# A nanobody against a Pseudomonadales polyhydroxyalkanoic acid system protein

The surface that the binder covered was built mainly from β-strands and the short loops joining them. It belonged to a polyhydroxyalkanoic acid system protein from Pseudomonadales and was rich in charge, with acidic side chains clustered in the loops and a mixture of basic and acidic ones along the strands.

Target sequence: MSSIRIEREHSLGLEAARGKAEAIAARLASDFGVSSQWAGDDLELSHSAANGRIQVEEDRVRIELKLGLMLAAMKAPIQAKIERSLEKALGQA

Starting nanobody (VHH) sequence: QVQLVESGGGLVQAEGSLRLSCLVSGDFEDDYSLGWYRQAPGKQREFVARIRSSGKIFYADSVRGRFTISKDNSKKTLYLQMGSLQPEDTAVYYCRLRDFYSYWGQGTQVTVSS

Folding the sequences together gives this model.
């Protein structure tokens, strides 16, 4: 069992960061078929082979994604893609 | 498991003060935040204040300057000192702990009369 945990700081504030979290989730939906739903400031992520959440705060975003056995070997490429998407969404090159 | 127990709510006159407490127990990750949220009848639950394990503090604009969040690590207790209370501060106040998961207390009622 593998889990991905990523944290990035930002200066967007809560509402703008929620919009960026939606952009990340849309990309995960397009690339991997991940669905998402808000629960407070958490954007819950669901997939048959993975689950997790994007947690949004005023000055940081945290992402946890637990990978099932079918995706465990793909942890590094999945994490790299999420990190790239997060940097792009938060304006951090 | 994490448990959060709020106390200190009640009825208070406008311009009055109250201090809420939240006793925290259980196992959670070292990099966490503790906070207060509130929900008035017919409204969505809204953020009030947050303090991280590092000590960094955030307030909602509507309470900045009137409310003070703090924690006592030795007593495992989160506090919210509420001053200059107004009727619009009437709500159920919830304690929240967030690490990579989220935990909520049962809430404590605060009622501010005019």
């Amino acid at each position: 069992m593998s889990s991905i945990r990523i944290e990035r700081e930002h200066s967007l504030g809560l509402e703008a960061a929620r919009g960026k979290a939606e952009a990340i989730a849309a990309r995960l939906a397009s690339d991997f078929g991940v669905s998402s739903q808000w629960a407070g400031d958490d954007l819950e992520l669901s997939h048959s082979a993975a689950n997790g959440r994007i947690q949004v705060e005023e000055d940081r975003v945290r992402i946890e994604l637990k990978l099932g056995l079918m995706l465990a070997a793909m942890k590094a490429p999945i994490q790299a893609k999420i990190e790239r998407s997060l940097e792009k969404a938060l304006g951090q090159a | 498991q994490v448990q959060l127990v709020e106390s200190g709510g009640g009825l208070v006159q406008a311009e009055g003060s109250l201090r809420l407490s939240c006793l925290v127990s259980g196992d959670f990750e070292d990099d966490y935040s503790l906070g207060w949220y509130r929900q008035a009848p017919g409204k969505q639950r809204e953020f009030v204040a947050r303090i991280r394990s590092s000590g960094k503090i955030f307030y909602a604009d509507s309470v900045r300057g009137r409310f003070t969040i703090s924690k006592d690590n030795s007593k495992k207790t989160l506090y919210l000192q509420m001053g200059s209370l107004q009727p619009e501060d009437t709500a159920v106040y919830y304690c929240r702990l967030r690490d990579f998961y989220s935990y909520w207390g049962q809430g404590t009622q605060v009622t501010v009369s005019s």

All structures and changes in binding described here were computed rather than measured. Residues are numbered sequentially along each chain, without an antibody numbering scheme. Each round introduced one or two substitutions into the parent sequence, meaning the best design up to that point.

In the starting model, all three of the nanobody's binding loops touched the target. CDR1 faced target R5, R60 and R62, CDR2 met the acidic loop of target E57, E58 and D59, and CDR3 lay across the strands from target D42 to R5.

## CDR2 and the base of CDR3

In round 1, the binder carrying R52L was predicted to underperform the parent sequence. Binder R52, in CDR2, had formed salt bridges with target E57 and D59 while lying against target R60, despite their like charges. Leucine could form neither bridge, and the variant could not be placed reliably on the target.

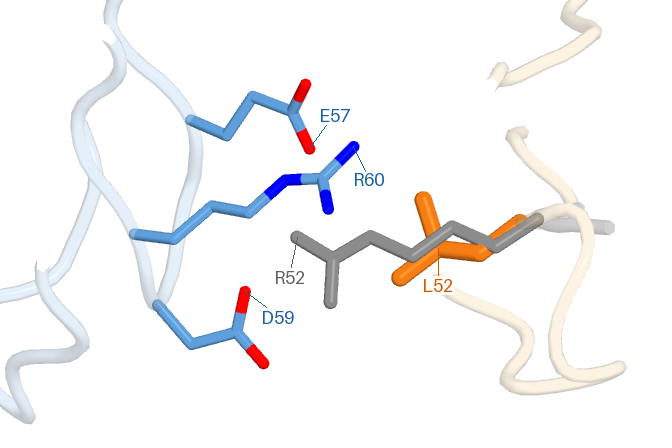
R52L laid onto the earlier design's pose, with the old side chain in gray, the new one in orange, and target E57, D59 and R60 in blue. Dashes in these pictures mark polar contacts in a single prediction; the discussion ignores those that don't recur across predictions.

Round 2 tried R52Y, which destabilized the modelled complex. Tyrosine can stack against an arginine and donate a hydrogen bond, but it had no positive charge to offer target E57 and D59. No dependable pose emerged, so the loss of the salt bridges was only a likely explanation. The starting design remained the parent.

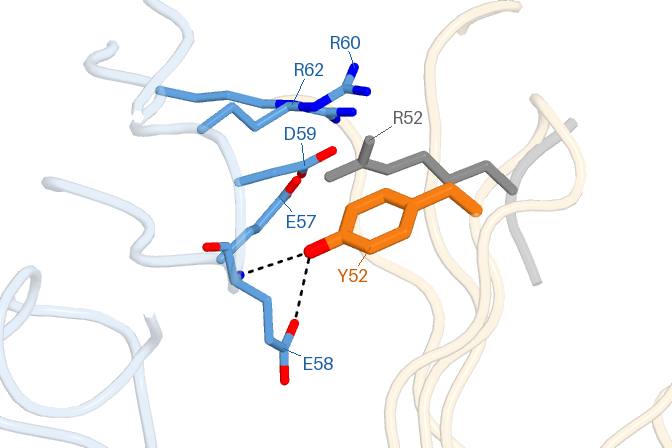
R52Y beside target E57, E58, D59, R60 and R62.

The R96H mutant of round 3 was expected to bind more tightly than the parent sequence. Binder R96, at the base of CDR3, had made a salt bridge with target D42, which histidine only grazed. Elsewhere, binder Y37 settled against target G40 and D41, and binder R50 against target E57, while binder F100 lost a backbone hydrogen bond to target Q55. The shorter side chain may have let the framework approach more closely, repaying the lost bridge. R96H was carried forward.

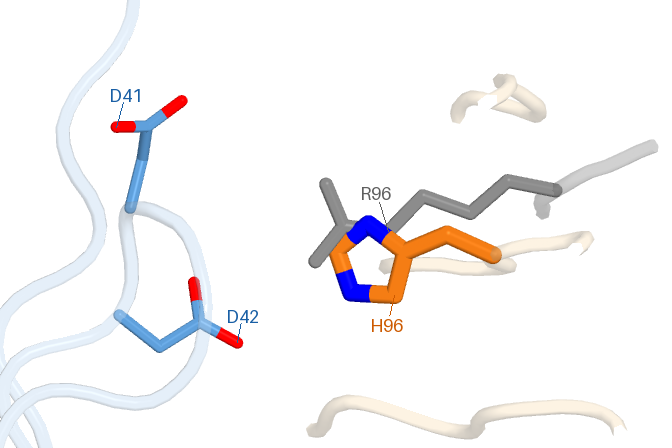
R96H near target D41 and D42.

Round 4 returned to R52Y, now alongside H96, and this binder fell far below the parent sequence in predicted binding. Arginine had still bridged target E57 and D59 in the new parent, and tyrosine again left the binding mode uncertain. The gain in CDR3 had not made this arginine dispensable.

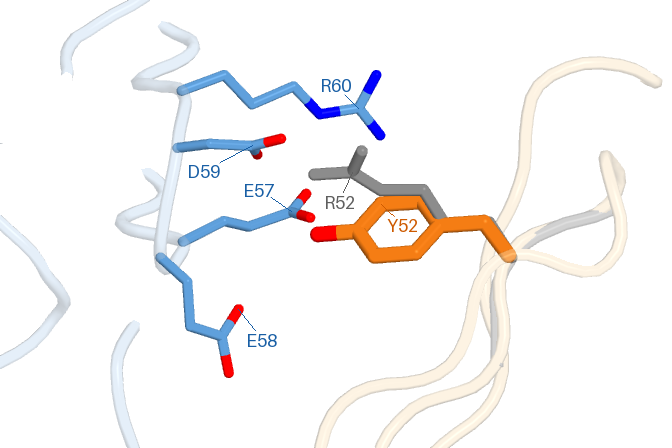
R52Y laid onto the earlier design's pose, near target E57, E58, D59 and R60.

In round 5, R52G and Y101R together greatly destabilized the predicted complex. Glycine removed the side chain that engaged the target's acidic loop. In CDR3, binder Y101 had rested on target K66 and hydrogen-bonded to it, and arginine would have brought a like charge to that spot. With two substitutions and no trustworthy structure, their separate costs were unknown.

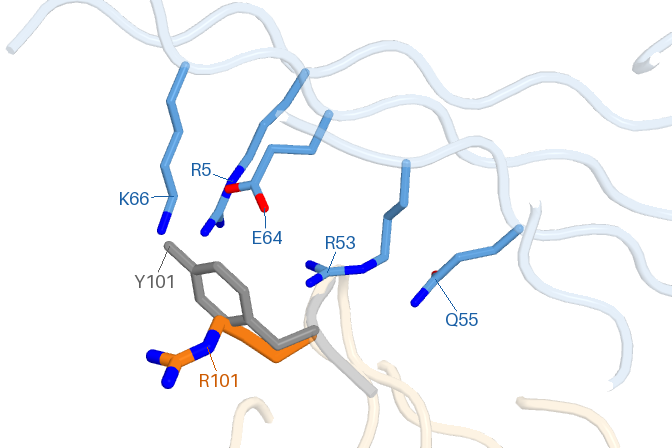
Y101R among target R5, R53, Q55, E64 and K66.

The R52K mutant of round 6 was expected to bind far more weakly than the parent sequence. Lysine preserved the positive charge, yet no convincing pose was found, so charge alone appeared insufficient. Arginine's flat guanidinium group spreads several hydrogen bond donors over a wide edge, which probably let it span target E57 and D59 while resting on R60. Lysine's compact amino group would do this poorly.

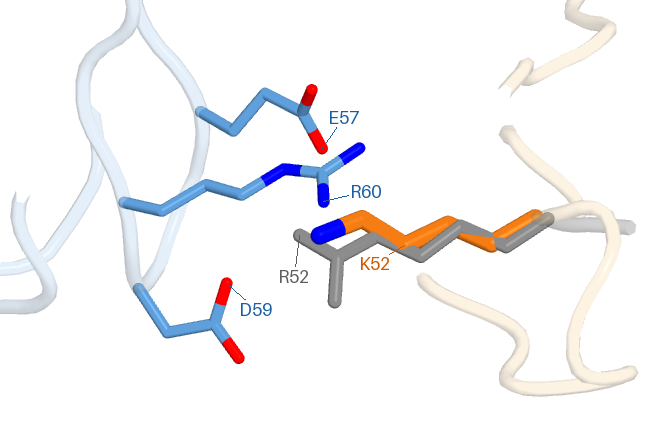
R52K laid onto the earlier design's pose, beside target E57, D59 and R60.

## CDR3 on the strands, and the flanking loops

In round 7, the binder carrying F100W and Y101K was predicted to outperform the parent sequence. Binder F100 had lain on target R5, R62 and E64. Tryptophan kept these contacts and the backbone hydrogen bond to target R53, and it also reached target I6, E7 and I63. Long charged side chains have nonpolar stems, so even this polar surface could seat a broad ring.

Binder K101 retained the backbone hydrogen bond to target Q55, but exchanged tyrosine's contacts with target K66 for a close approach of like charges. The contacts thus pointed toward tryptophan as the source of the gain, although neither substitution was tested alone. Both were carried forward.

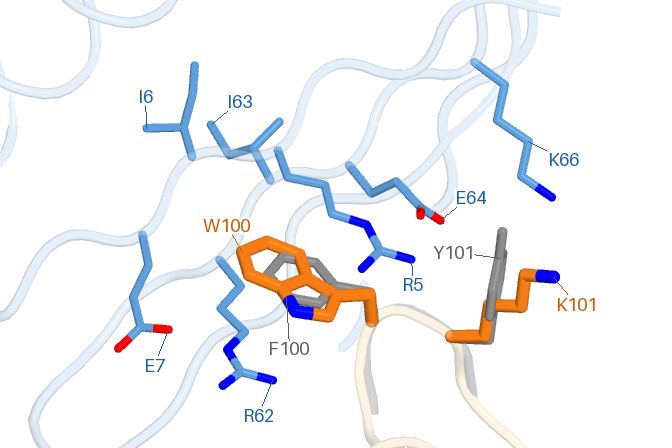
F100W and Y101K with target R5, I6, E7, R62, I63, E64 and K66.

Round 8 introduced F28Y, which left the predicted stability of the complex about the same. Neither ring at this CDR1 position made a lasting contact with the target, so the added hydroxyl had no evident partner there. The parent kept F28.

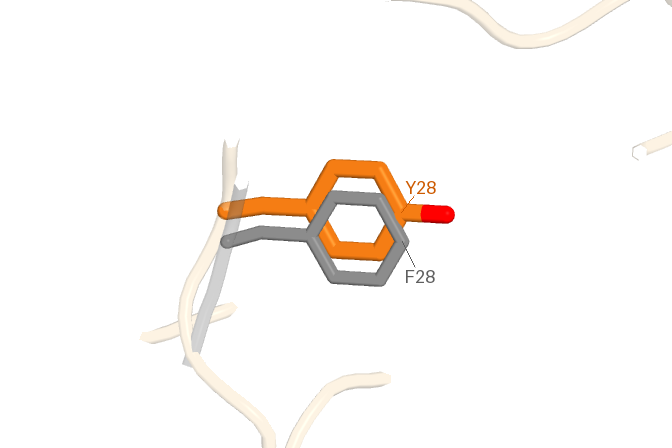
F28Y, with no target residue close enough to be drawn.

The mutant of round 9, combining R52D and K101S, was expected to bind much less tightly than the parent sequence. Aspartate replaced the two salt bridges of binder R52 with a negative charge near target D59. Serine kept the backbone hydrogen bond to target Q55 and removed the like charge beside target K66. Charge reversal at position 52 was the more plausible cause, though the pair did not isolate it.

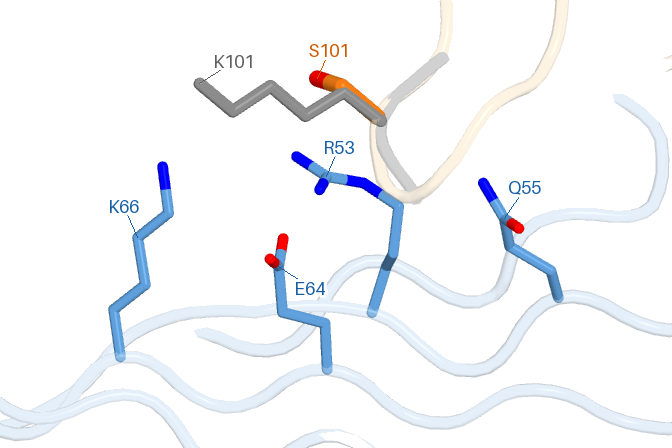
K101S near target R53, Q55, E64 and K66.

In round 10, the binder carrying K56S roughly matched the parent sequence in predicted binding. Binder K56, in CDR2, had formed a salt bridge with target D59, whereas serine made no persistent contact. A backbone hydrogen bond from binder D99 to target R62 also disappeared. Although K56 and R52 shared an acidic partner, the lysine apparently contributed much less. With no gain, the substitution was not kept.

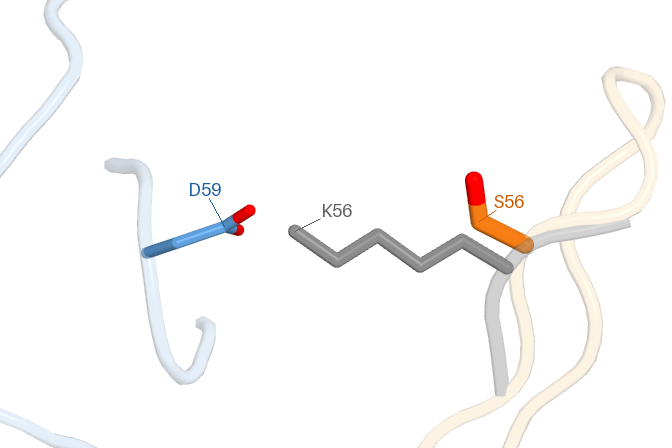
K56S beside target D59.

Round 11 paired S33K with W100S and severely destabilized the modelled complex. Binder S33, in CDR1, had made no regular contact with the target, while W100 had covered a broad patch of its strands. The variant had no reliable pose. Removing the ring was a likely cause, but the longer, charged side chain at position 33 could also have interfered.

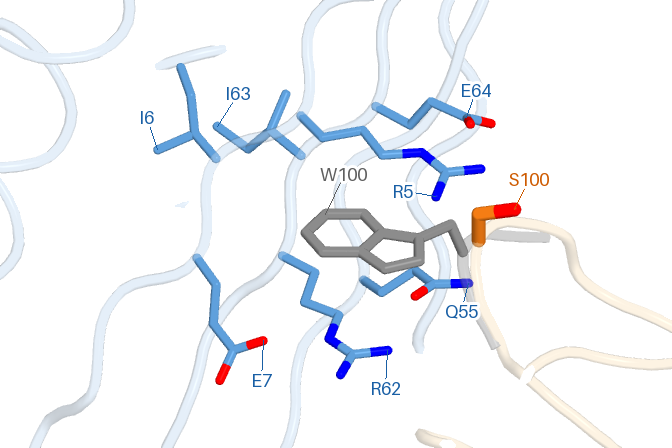
W100S laid onto the earlier design's pose, among target R5, I6, E7, Q55, R62, I63 and E64.

## CDR1 and the neighbouring strand surface

The D31S mutant of round 12 was expected to bind about as well as the parent sequence. Binder D31 had formed salt bridges with target R60 and R62, but also sat near the negative charge of target E7. Serine kept the backbone hydrogen bond to R62 and added a side-chain one, while binder K101 gained a salt bridge with target E64. These gains and losses may have cancelled, and D31 stayed.

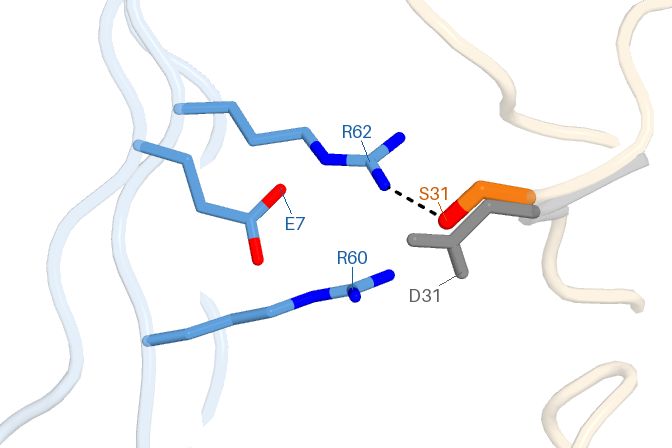
D31S with target E7, R60 and R62.

In round 13, the binder carrying W100D was predicted to underperform the parent sequence by a wide margin. No credible pose remained, and this time the loss could be assigned to position 100 alone. Aspartate was presumably too small to replace the ring's packing, and its charge may have been unwelcome near target E7 and E64.

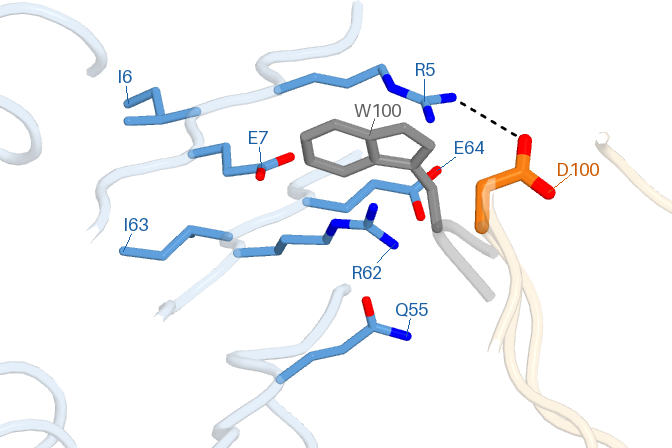
W100D among target R5, I6, E7, Q55, R62, I63 and E64.

Round 14 tested E29Y, which left the computed stability essentially unchanged. Binder E29 had made a salt bridge with target R5, and tyrosine instead lay against that arginine and hydrogen-bonded to it. Binder S33 and R98 also picked up contacts with target E57. Either way of engaging R5 seemed adequate, and the parent retained E29.

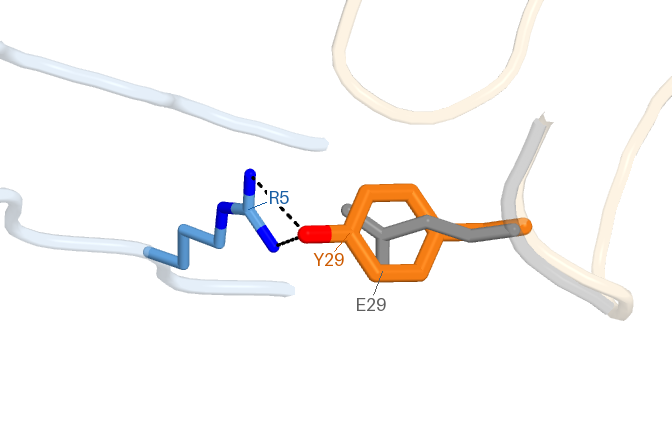
E29Y beside target R5.

## Across the acidic patches and the strands

The H96Q mutant of round 15 was expected to bind more tightly than the parent sequence. Where histidine had only brushed target D42, glutamine formed a hydrogen bond with it. Further along CDR3, binder K101 gained a salt bridge with target E64, and binder S102 a hydrogen bond to target Q55. A flexible, neutral amide may have reached D42 without the bulk of the original arginine, which would explain why a hydrogen bond served better here than a salt bridge. H96Q was carried forward.

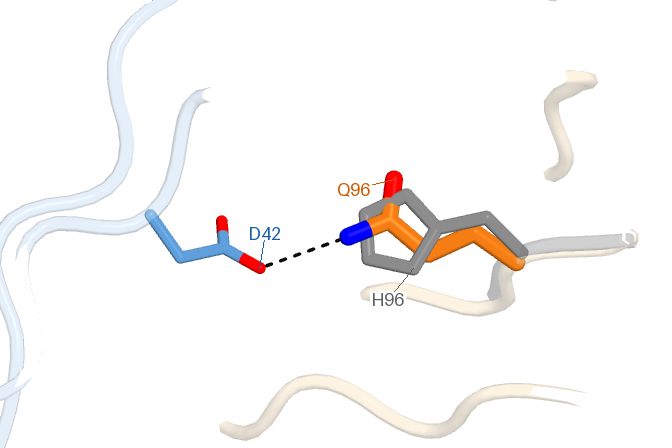
H96Q beside target D42.

In round 16, the binder carrying W100T fell far short of the parent sequence in predicted binding. Threonine preserved the backbone hydrogen bond to target R53 and still touched target R5, but no longer reached I6, R62, I63 or E64. Binder D99 lost its bond to target R62, and binder K101 its bridge to target E64. New contacts from binder F47 and R50 to the acidic loop did not compensate. Because threonine is uncharged, the result suggested that losing the ring was costly in itself.

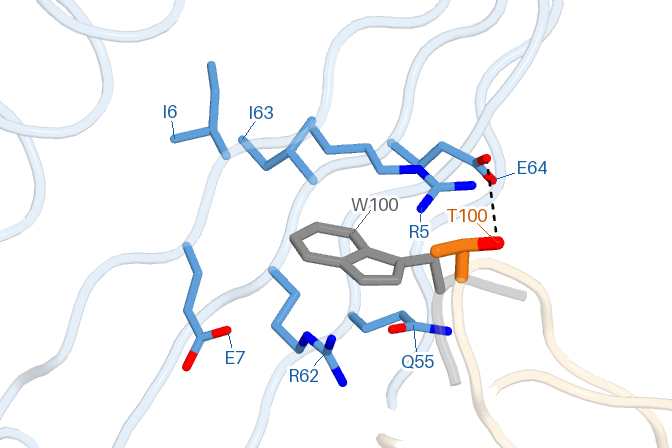
W100T with target R5, I6, E7, Q55, R62, I63 and E64.

Round 17 combined R52W with Q96Y and strongly destabilized the predicted complex. Tryptophan lay against target E57, R60 and R62 but made no salt bridges, and tyrosine lost the hydrogen bond to target D42 without finding another steady partner. Binder F47 and R50 gained contacts with target E58, which were not enough. Both substitutions removed polar bonds to acidic residues, so either or both could have been responsible.

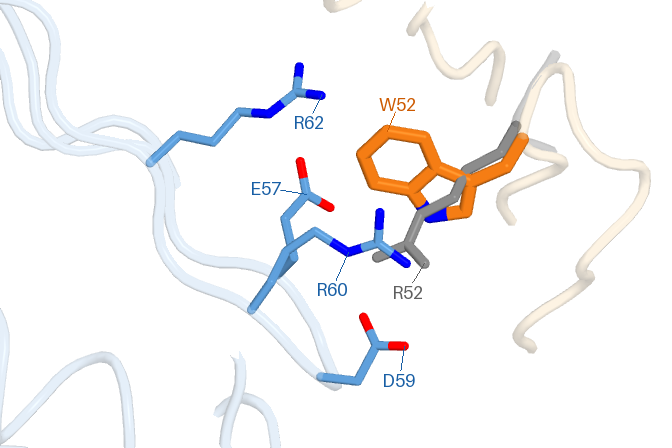
R52W near target E57, D59, R60 and R62.

The R52E mutant of round 18 was expected to bind far less tightly than the parent sequence. Glutamate put a negative charge beside target E57 and D59, the former partners of the arginine. Binder D31 gained a salt bridge with target R60, and binder R50 a contact with target E57, but turning attraction into repulsion apparently outweighed both.

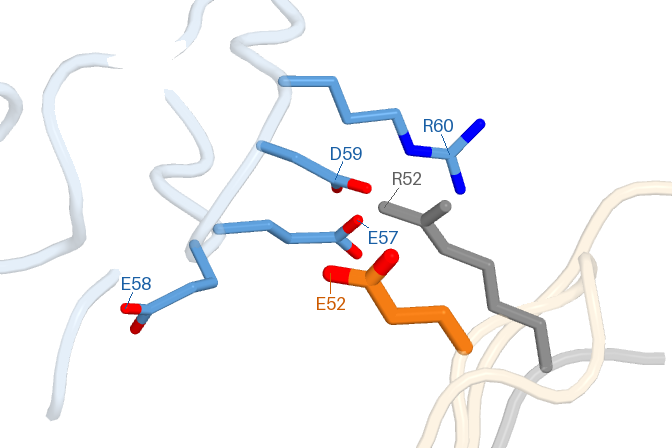
R52E beside target E57, E58, D59 and R60.

In round 19, the binder carrying E29D and W100Y was predicted to underperform the parent sequence. Aspartate, one carbon shorter than glutamate, lost the salt bridge and scarcely reached target R5. Tyrosine retained most of tryptophan's packing and added a backbone hydrogen bond to target Q55, but missed target I6, and binder D99 lost its bond to target R62. The decline was milder than with small residues at position 100, consistent with the value of a ring, though it could not be divided between the two substitutions.

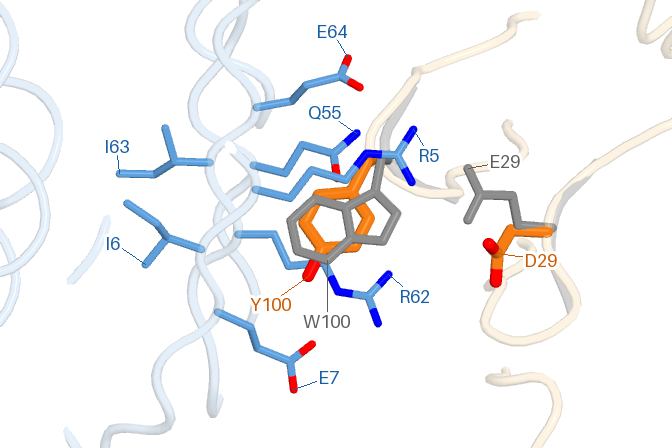
W100Y and E29D with target R5, I6, E7, Q55, R62, I63 and E64.

## The interface as a whole

The best design was the parent sequence established in round 15. It differed from the start by R96Q, F100W and Y101K, all in CDR3, and was predicted to bind far better than the starting nanobody.

Final sequence: QVQLVESGGGLVQAEGSLRLSCLVSGDFEDDYSLGWYRQAPGKQREFVARIRSSGKIFYADSVRGRFTISKDNSKKTLYLQMGSLQPEDTAVYYCQLRDWKSYWGQGTQVTVSS

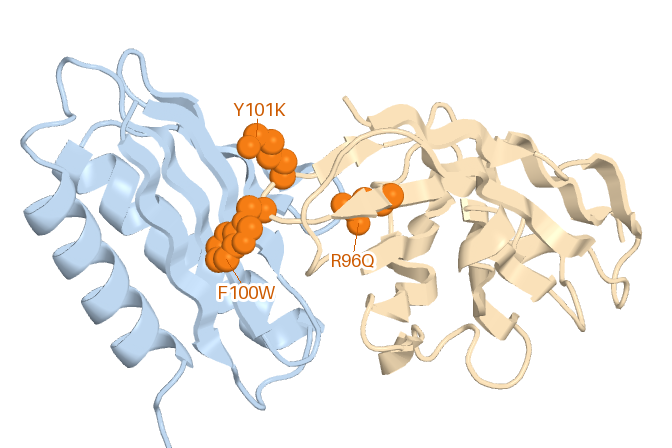
The whole final complex, with the target in pale blue, the binder in pale orange, and the side chains that differ from the start as orange spheres.

The predictions favored a binder with two anchors. One was arginine at position 52, bridging target E57 and D59, where even lysine was a poor replacement. The other was a large aromatic residue at position 100, tryptophan in the best design, spread over target R5, I6, R62, I63 and E64. At binder position 96, they preferred glutamine facing target D42 to histidine, and histidine to arginine. Binder Y37 on target G40 and D41, and binder R98 between target D42 and E57, supported the modelled interface but were never varied. Binder K101 reached target E64, although its own contribution was not isolated.

Binder positions 28, 29, 31 and 56 each tolerated a substitution with little predicted effect, even where a salt bridge was lost. The changes to avoid, according to the predictions, were replacing R52, whether with a hydrophobic, acidic or other basic residue, and putting a small polar or acidic side chain in place of the ring at position 100.